The binder covers a mixed surface on a DUF177 domain-containing protein from a Poribacteria bacterium. A helix bearing both charged and nonpolar side chains runs into a hydrophobic loop, with acidic patches nearby. The starting design, a 73-residue minibinder, lays two helices across this surface. All structures and binding effects described here are computational predictions, not measurements.

Target sequence: MRLNSENLRFRLKEIEDNGARDFYFSCRYEDLELFFDDVKFVNPIEVHLRAFRQGEEVYARIEAKFKVIQECRRCLEPFERELTAKFEIQYKPIKEGETVDEFEDEAQGISRYRNEVIDIAEDLRKYIVLEIPLWPLCDENCKGLCPYCGGNRNVVECDCEERERMKSSKFAILAQLLGKQEG

Starting design, the initial lead: QKKDSKSYKEFFKFVDRLLDEIENAKEYGFDYEDAAIMKRLREKLSILFKKFGIKGDVDEAVELIKEIIEENQ

Predicted starting complex, target first:
């Protein structure tokens, strides 16, 4: 996958050996190809990266803050929420001619860089995707929709469940009478 | 060698979060056959499998998750 990452790069030399530095990035969700039918992003995505350098290796602590609009899975109303993805990556150089096992690197939290340019876009995209809920709720206590009339229980009151319980109770009584007579 | 105790804890943390979402939403009859949600589930699982060095089949994992949801509804 190739992302538009021009604003999500820094050079190794921007951090002194054995030193630390803070980087602040701002990007658009389009730059990360964050296109999902059930998620709308509100630009920008704000990124803070604290980098610690030892030789050619950079340990990065990254925090991305962003806003999404999703549809509540209980009441189906669209709502906006702020999310924060926090993660850590060890950036290591790739040597000329070296064969890299990407699965092994990813399992160890390692990302490779070339030409002394560290690009965080692919890692950033992955952790943003992991942070977005699959079945979001607008409120932990959202009452949802009535399964019979479709009314949003957060704003209207109905007795459809009570009426259905009454029907089930009557059917249970009838079923018991029929079962006893037939066998 | 590469899958120590800490790696497995992080993996199960993400899985536990996913299961908590399912548990919180299932009371109201969520539609796990929604194509958009399933696409994101597959992508999340693909990322997780790579992150934790799991060479399993993402499609099989999706089907197992669907079975778990169906059994608890």
């Amino acid at each position: 996958m190739r992302l538009n990452s021009e604003n999500l790069r820094f050079r190794l030399k921007e951090i002194e050996d054995n030193g630390a530095r803070d980087f602040y990035f701002s990007c658009r969700y389009e730059d990360l190809e964050l296109f999902f039918d059930d998620v709308k992003f509100v630009n920008p995505i704000e990124v803070h990266l604290r980098a610690f350098r030892q030789g050619e290796e950079v340990y990065a602590r990254i925090e991305a803050k962003f806003k999404v609009i999703q549809e509540c899975r209980r009441c189906l109303e669209p709502f906006e929420r702020e999310l924060t993805a926090k993660f850590e990556i060890q950036y290591k150089p790739i040597k000329e001619g070296e064969t890299v096992d990407e699965f092994e690197d990813e399992a160890q939290g390692i990302s490779r860089y070339r030409n002394e340019v560290i690009d965080i876009a692919e890692d950033l995209r992955k952790y943003i995707v992991l942070e977005i809920p699959l079945w979001p709720l607008c409120d932990e206590n959202c009452k949802g929709l009535c399964p019979y009339c479709g009314g949003n229980r957060n704003v209207v009151e109905c007795d459809c469940e009570e009426r259905e319980r009454m029907k089930s109770s009557k059917f249970a009584i009838l079923a018991q009478l029929l079962g006893k007579q037939e066998g | 060698q590469k899958k120590d105790s800490k790696s497995y804890k992080e993996f199960f943390k993400f899985v536990d979060r996913l299961l908590d979402e399912i548990e919180n939403a299932k009371e109201y009859g969520f539609d796990y056959e929604d194509a958009a949600i399933m696409k994101r589930l597959r992508e999340k699982l693909s990322i997780l499998f790579k992150k934790f060095g799991i060479k399993g089949d993402v499609d099989e994992a999706v089907e197992l998750i669907k079975e778990i949801i169906e059994e608890n509804q």

## Variant 1

When N24A, A36L and L41M are introduced into the starting design, predicted binding is greatly weakened. The original residues meet the target's R74, D37/D38 and L134, respectively. Leucine may crowd the acidic pair, but the variant cannot be placed reliably, so the cause remains open.

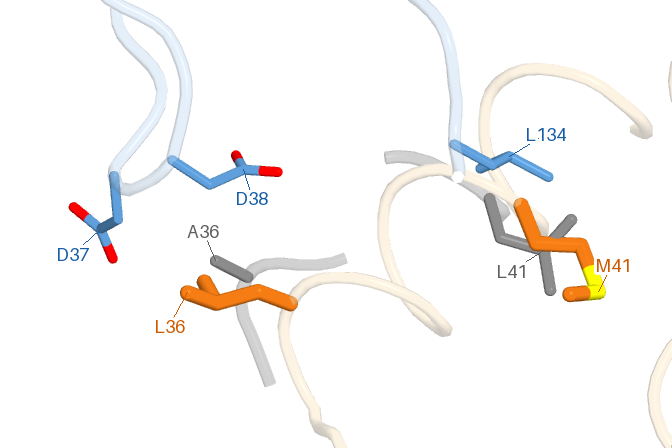
A36L and L41M near target D37, D38 and L134, with old side chains gray, new ones orange and target residues blue. Throughout, dashed lines are the polar contacts of just the one model drawn; a bond that most other predictions lack is treated as absent in the text.

## Variant 2

With Y28G, K44Y and I47D in place, predicted binding is far weaker than for the current lead. Y28 had rested against target R74, K44 had hydrogen-bonded to the backbone of target L130 and I132, and I47 had covered target K126, V129 and L130. No dependable complex emerges, though aspartate plausibly suits that largely nonpolar patch poorly.

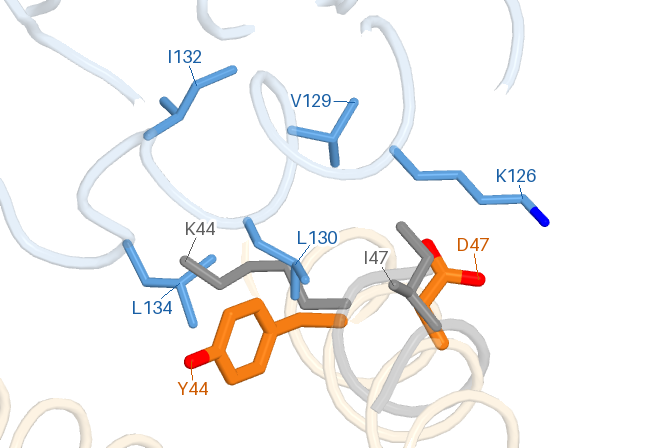
K44Y and I47D near target V129, L130 and I132.

## Variant 3

The variant carrying F14Y, E21L and A25L shows decreased predicted affinity. Y14 loses steady contact with target L130, and L21 cannot reproduce the glutamate's hydrogen bonds to the backbone of target L134 and W135. L25 reaches target L134, apparently without compensating.

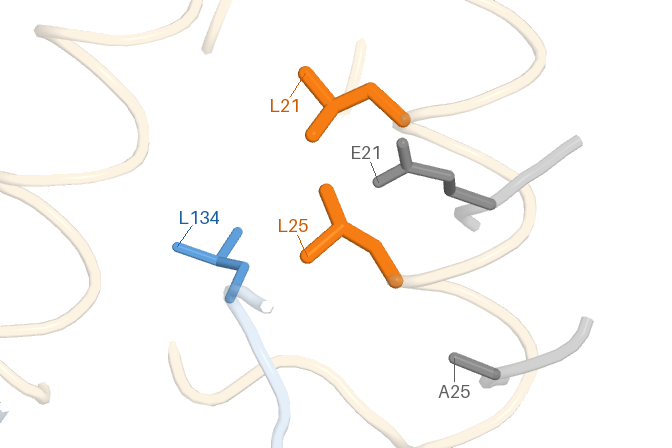
E21L and A25L near target L134, with the old binder superimposed on the new pose.

## Variant 4

Predicted affinity after D31Y, I37D and I47L stands far below that of the current lead. D31 had only grazed target R73, whereas both isoleucines occupied hydrophobic surface. Placing a charge where I37 met target L134 and W135 is a likely cost, although the modelled pose is too uncertain to confirm it.

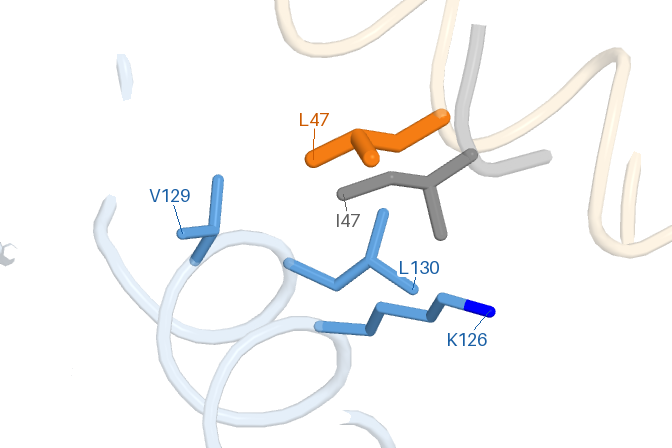
I47L near target K126, V129 and L130.

## Variant 5

When Y32E, M38L and R40K are introduced, predicted binding is weakened. Binder positions 32 and 38 lose marginal contacts with target W135. K40 keeps the salt bridge to target D38 but lacks arginine's hydrogen bonds to the backbone of target I132 and P133, suggesting that charge alone is insufficient.

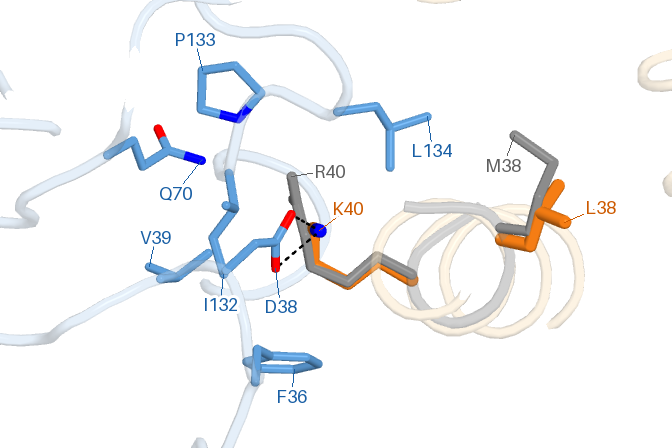
R40K and M38L near target D38, I132 and P133.

## Variant 6

With R17A, E21M and R40T in place, modelled binding is weaker than for the current lead. A17 gives up a salt bridge to target E131, and M21 retains nonpolar contact with the target loop but no hydrogen bonds. T40 hydrogen-bonds to target D38, yet seems too short to replace arginine's wider network.

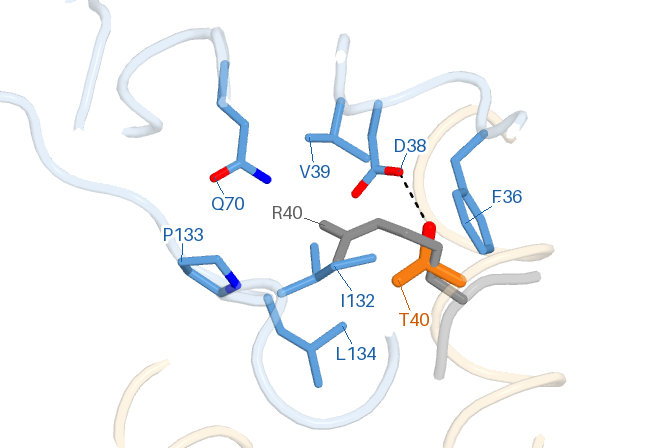
R40T near target F36, D38 and I132.

## Variant 7

The variant carrying K50R and K51R shows increased predicted affinity and becomes the current lead. Position 50 trades contact with target F103 for a salt bridge to target E106. R51 keeps the hydrogen bond to target Y127 and adds one to the backbone of target A107, while binder E10 also engages that tyrosine. Arginine's branched, donor-rich head probably suits this polar edge, though the two contributions cannot be separated.

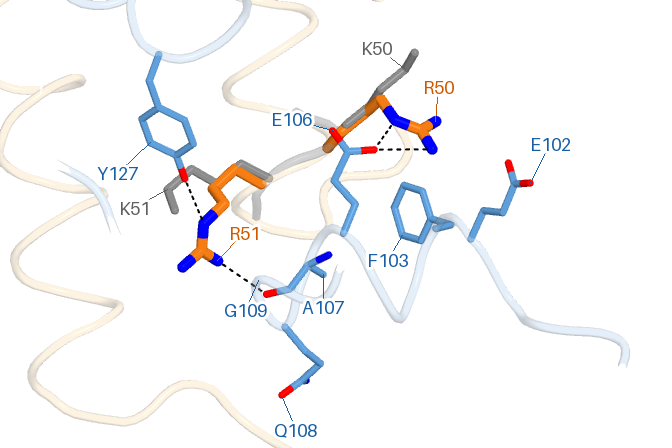
K50R and K51R near target E106, A107 and Y127.

## Variant 8

Predicted affinity after F30Y, R40L and K44A falls below that of the new lead. Y30 leaves target W135. L40 preserves nonpolar contact with target F36, I132 and L134, but the salt bridge disappears, as do the bonds that R40 and K44 made to the target backbone.

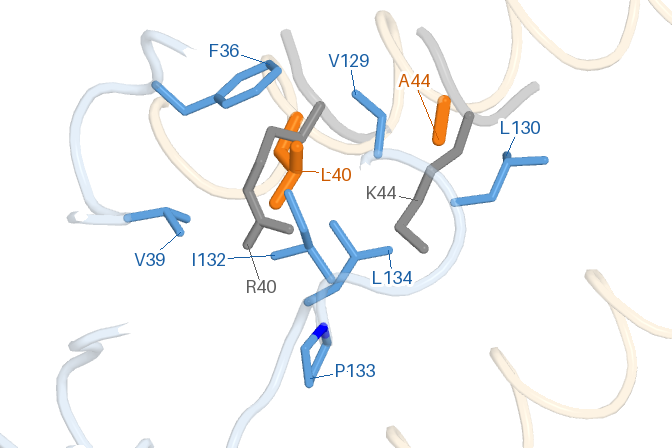
R40L and K44A near target F36, L130 and I132.

## Variant 9

When R40L and K44V are introduced, predicted binding is weakened. Binder F30 is retained this time, and V44 sits against target L130, but neither new side chain can donate a hydrogen bond. Hydrophobic contact appears to be a poor substitute for these polar anchors.

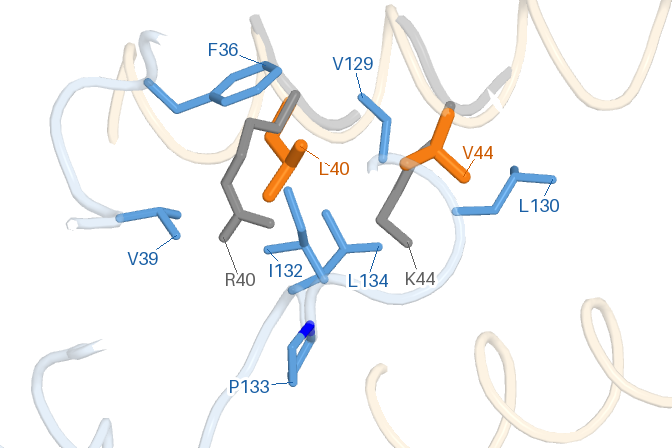
R40L and K44V near target L130, I132 and L134.

## Variant 10

With F30M and R40F in place, computed binding is weaker than for the current lead. M30 only brushes target W135, which phenylalanine had covered. F40 meets the same nonpolar residues as leucine did and likewise lacks arginine's polar bonds, so aromatic bulk seems no remedy.

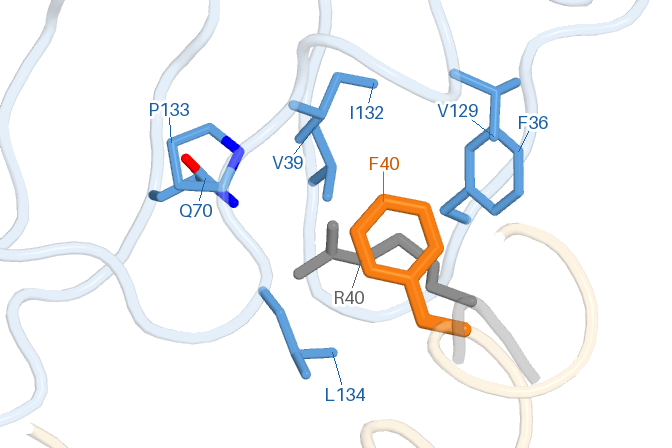
R40F near target F36, I132 and L134.

## Variant 11

The variant carrying K2L, K3W and K55M roughly matches the current lead in predicted affinity and is not retained. Position 2 has no stable contact either way, W3 loses a hydrogen bond to the backbone of target A107, and M55 lies against target F103 as lysine did. These loop positions appear tolerant.

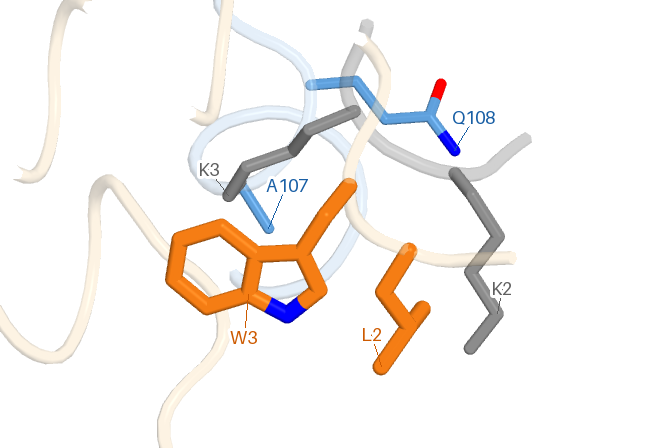
K3W and K2L near target A107 and Q108.

## Variant 12

Predicted affinity after E21H and R40E stands far below that of the current lead. H21 touches target W135 but loses glutamate's hydrogen bonds to the loop backbone. E40 places a negative charge beside target D38, probably turning attraction into repulsion as both helices lose their anchors.

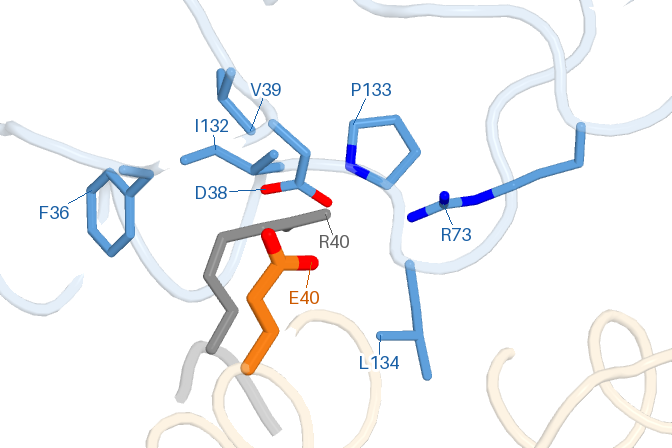
R40E near target F36, D38 and I132.

## Variant 13

When R40I and I54R are introduced, predicted binding is weakened. Position 54 only skims target F103 with either side chain. The likelier cause is I40, which keeps hydrophobic contacts but forfeits the salt bridge and backbone hydrogen bonds.

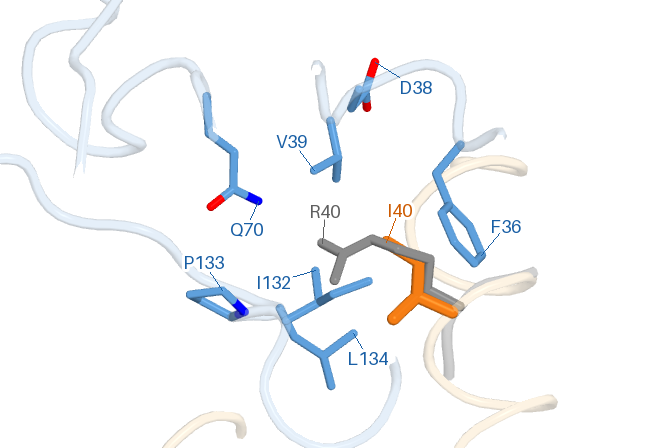
R40I near target F36, D38 and L134.

## Variant 14

With K2N, F14Y and A25M in place, predicted binding is stronger, and this variant becomes the current lead. N2 makes slight contact with target A107, while Y14 keeps target L130 but leaves Y127. M25 extends alanine's contact with target W135 to include L134, and binder N24 also settles against that tryptophan. Fuller coverage of the hydrophobic loop may explain the gain, although variant 3 fared worse with L25 and Y14 when E21 was also replaced.

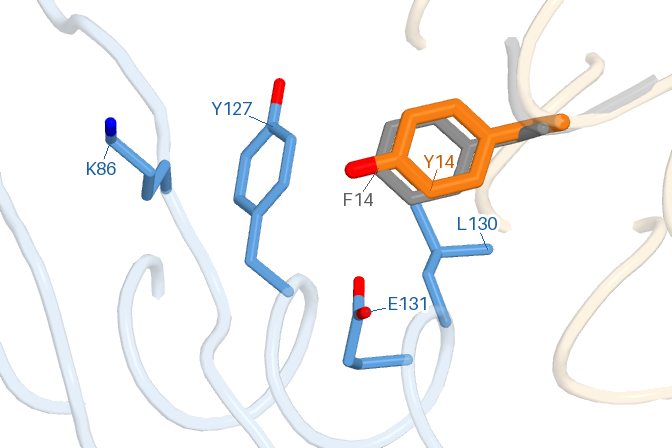
F14Y near target Y127, L130 and E131.

## Variant 15

The variant carrying Y14F, E43R and R50M shows decreased predicted affinity relative to the new lead. Position 14 contacts target L130 either way. R43 replaces a salt bridge to target R125 with a like-charge encounter, and M50 regains target F103 but loses the salt bridge to E106. The lost charge pairs probably account for the decline.

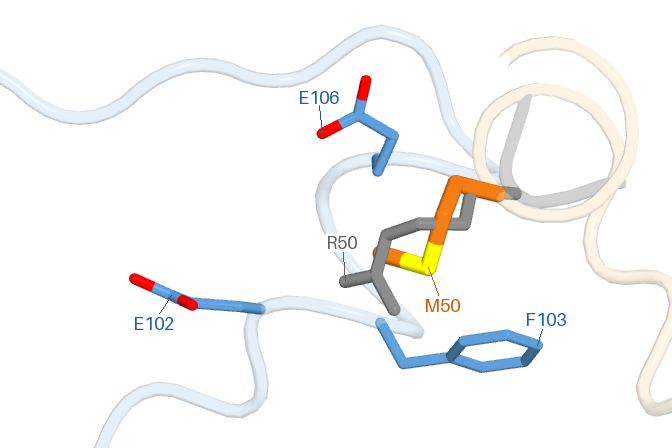
R50M near target E102, F103 and E106.

## Variant 16

Predicted affinity after F11Y and I54V stands about level with that of the current lead, which is kept. Position 11 has no persistent target contact, and position 54 remains at the fringe of target F103, so these conservative substitutions leave the interface much as it was.

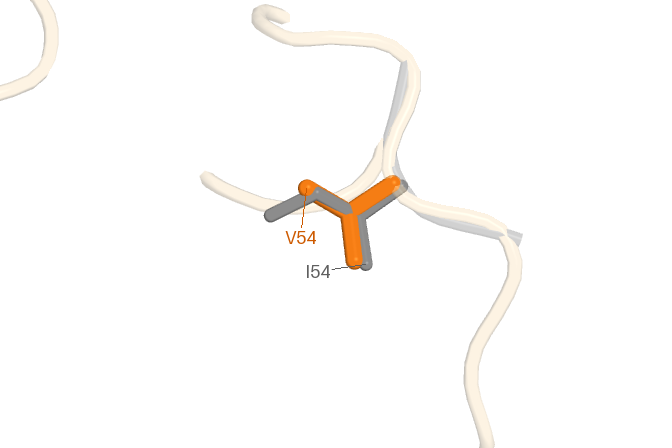
I54V, with no target residue close enough to be drawn.

## What the predictions favor

The best design is variant 14, which carries K2N, F14Y, A25M, K50R and K51R. It has a confidently modelled interface and higher predicted affinity than the starting design.

Final sequence: QNKDSKSYKEFFKYVDRLLDEIENMKEYGFDYEDAAIMKRLREKLSILFRRFGIKGDVDEAVELIKEIIEENQ

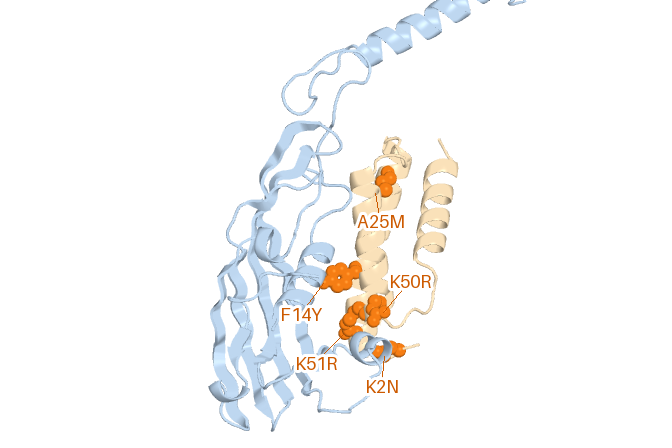
The final complex, with the target pale blue, the binder pale orange and side chains that differ from the start as orange spheres.

Because substitutions were always combined, preferences at single positions are inferences. The predictions favor polar side chains that grip the target's exposed backbone from L130 to W135, namely binder E21, R40 and K44. R40 has the most support: it also pairs with target D38, and every variant replacing it, even with lysine, is predicted to bind less well.

Around these anchors, the models favor nonpolar coverage of target L134 and W135 by binder M25, F30, I37 and L41, and of target L130 by binder Y14, I47 and L48. At the rim they favor complementary charges, with binder R17, E43 and R50 facing target E131, R125 and E106, and a hydrogen-bond donor such as binder R51 reaching target A107 and Y127. Binder positions 2, 3, 11, 54 and 55 appear more permissive. The changes to avoid are hydrophobic replacements for the polar anchors, acidic residues at binder positions 37 and 47, and like charges opposite target D38 or R125.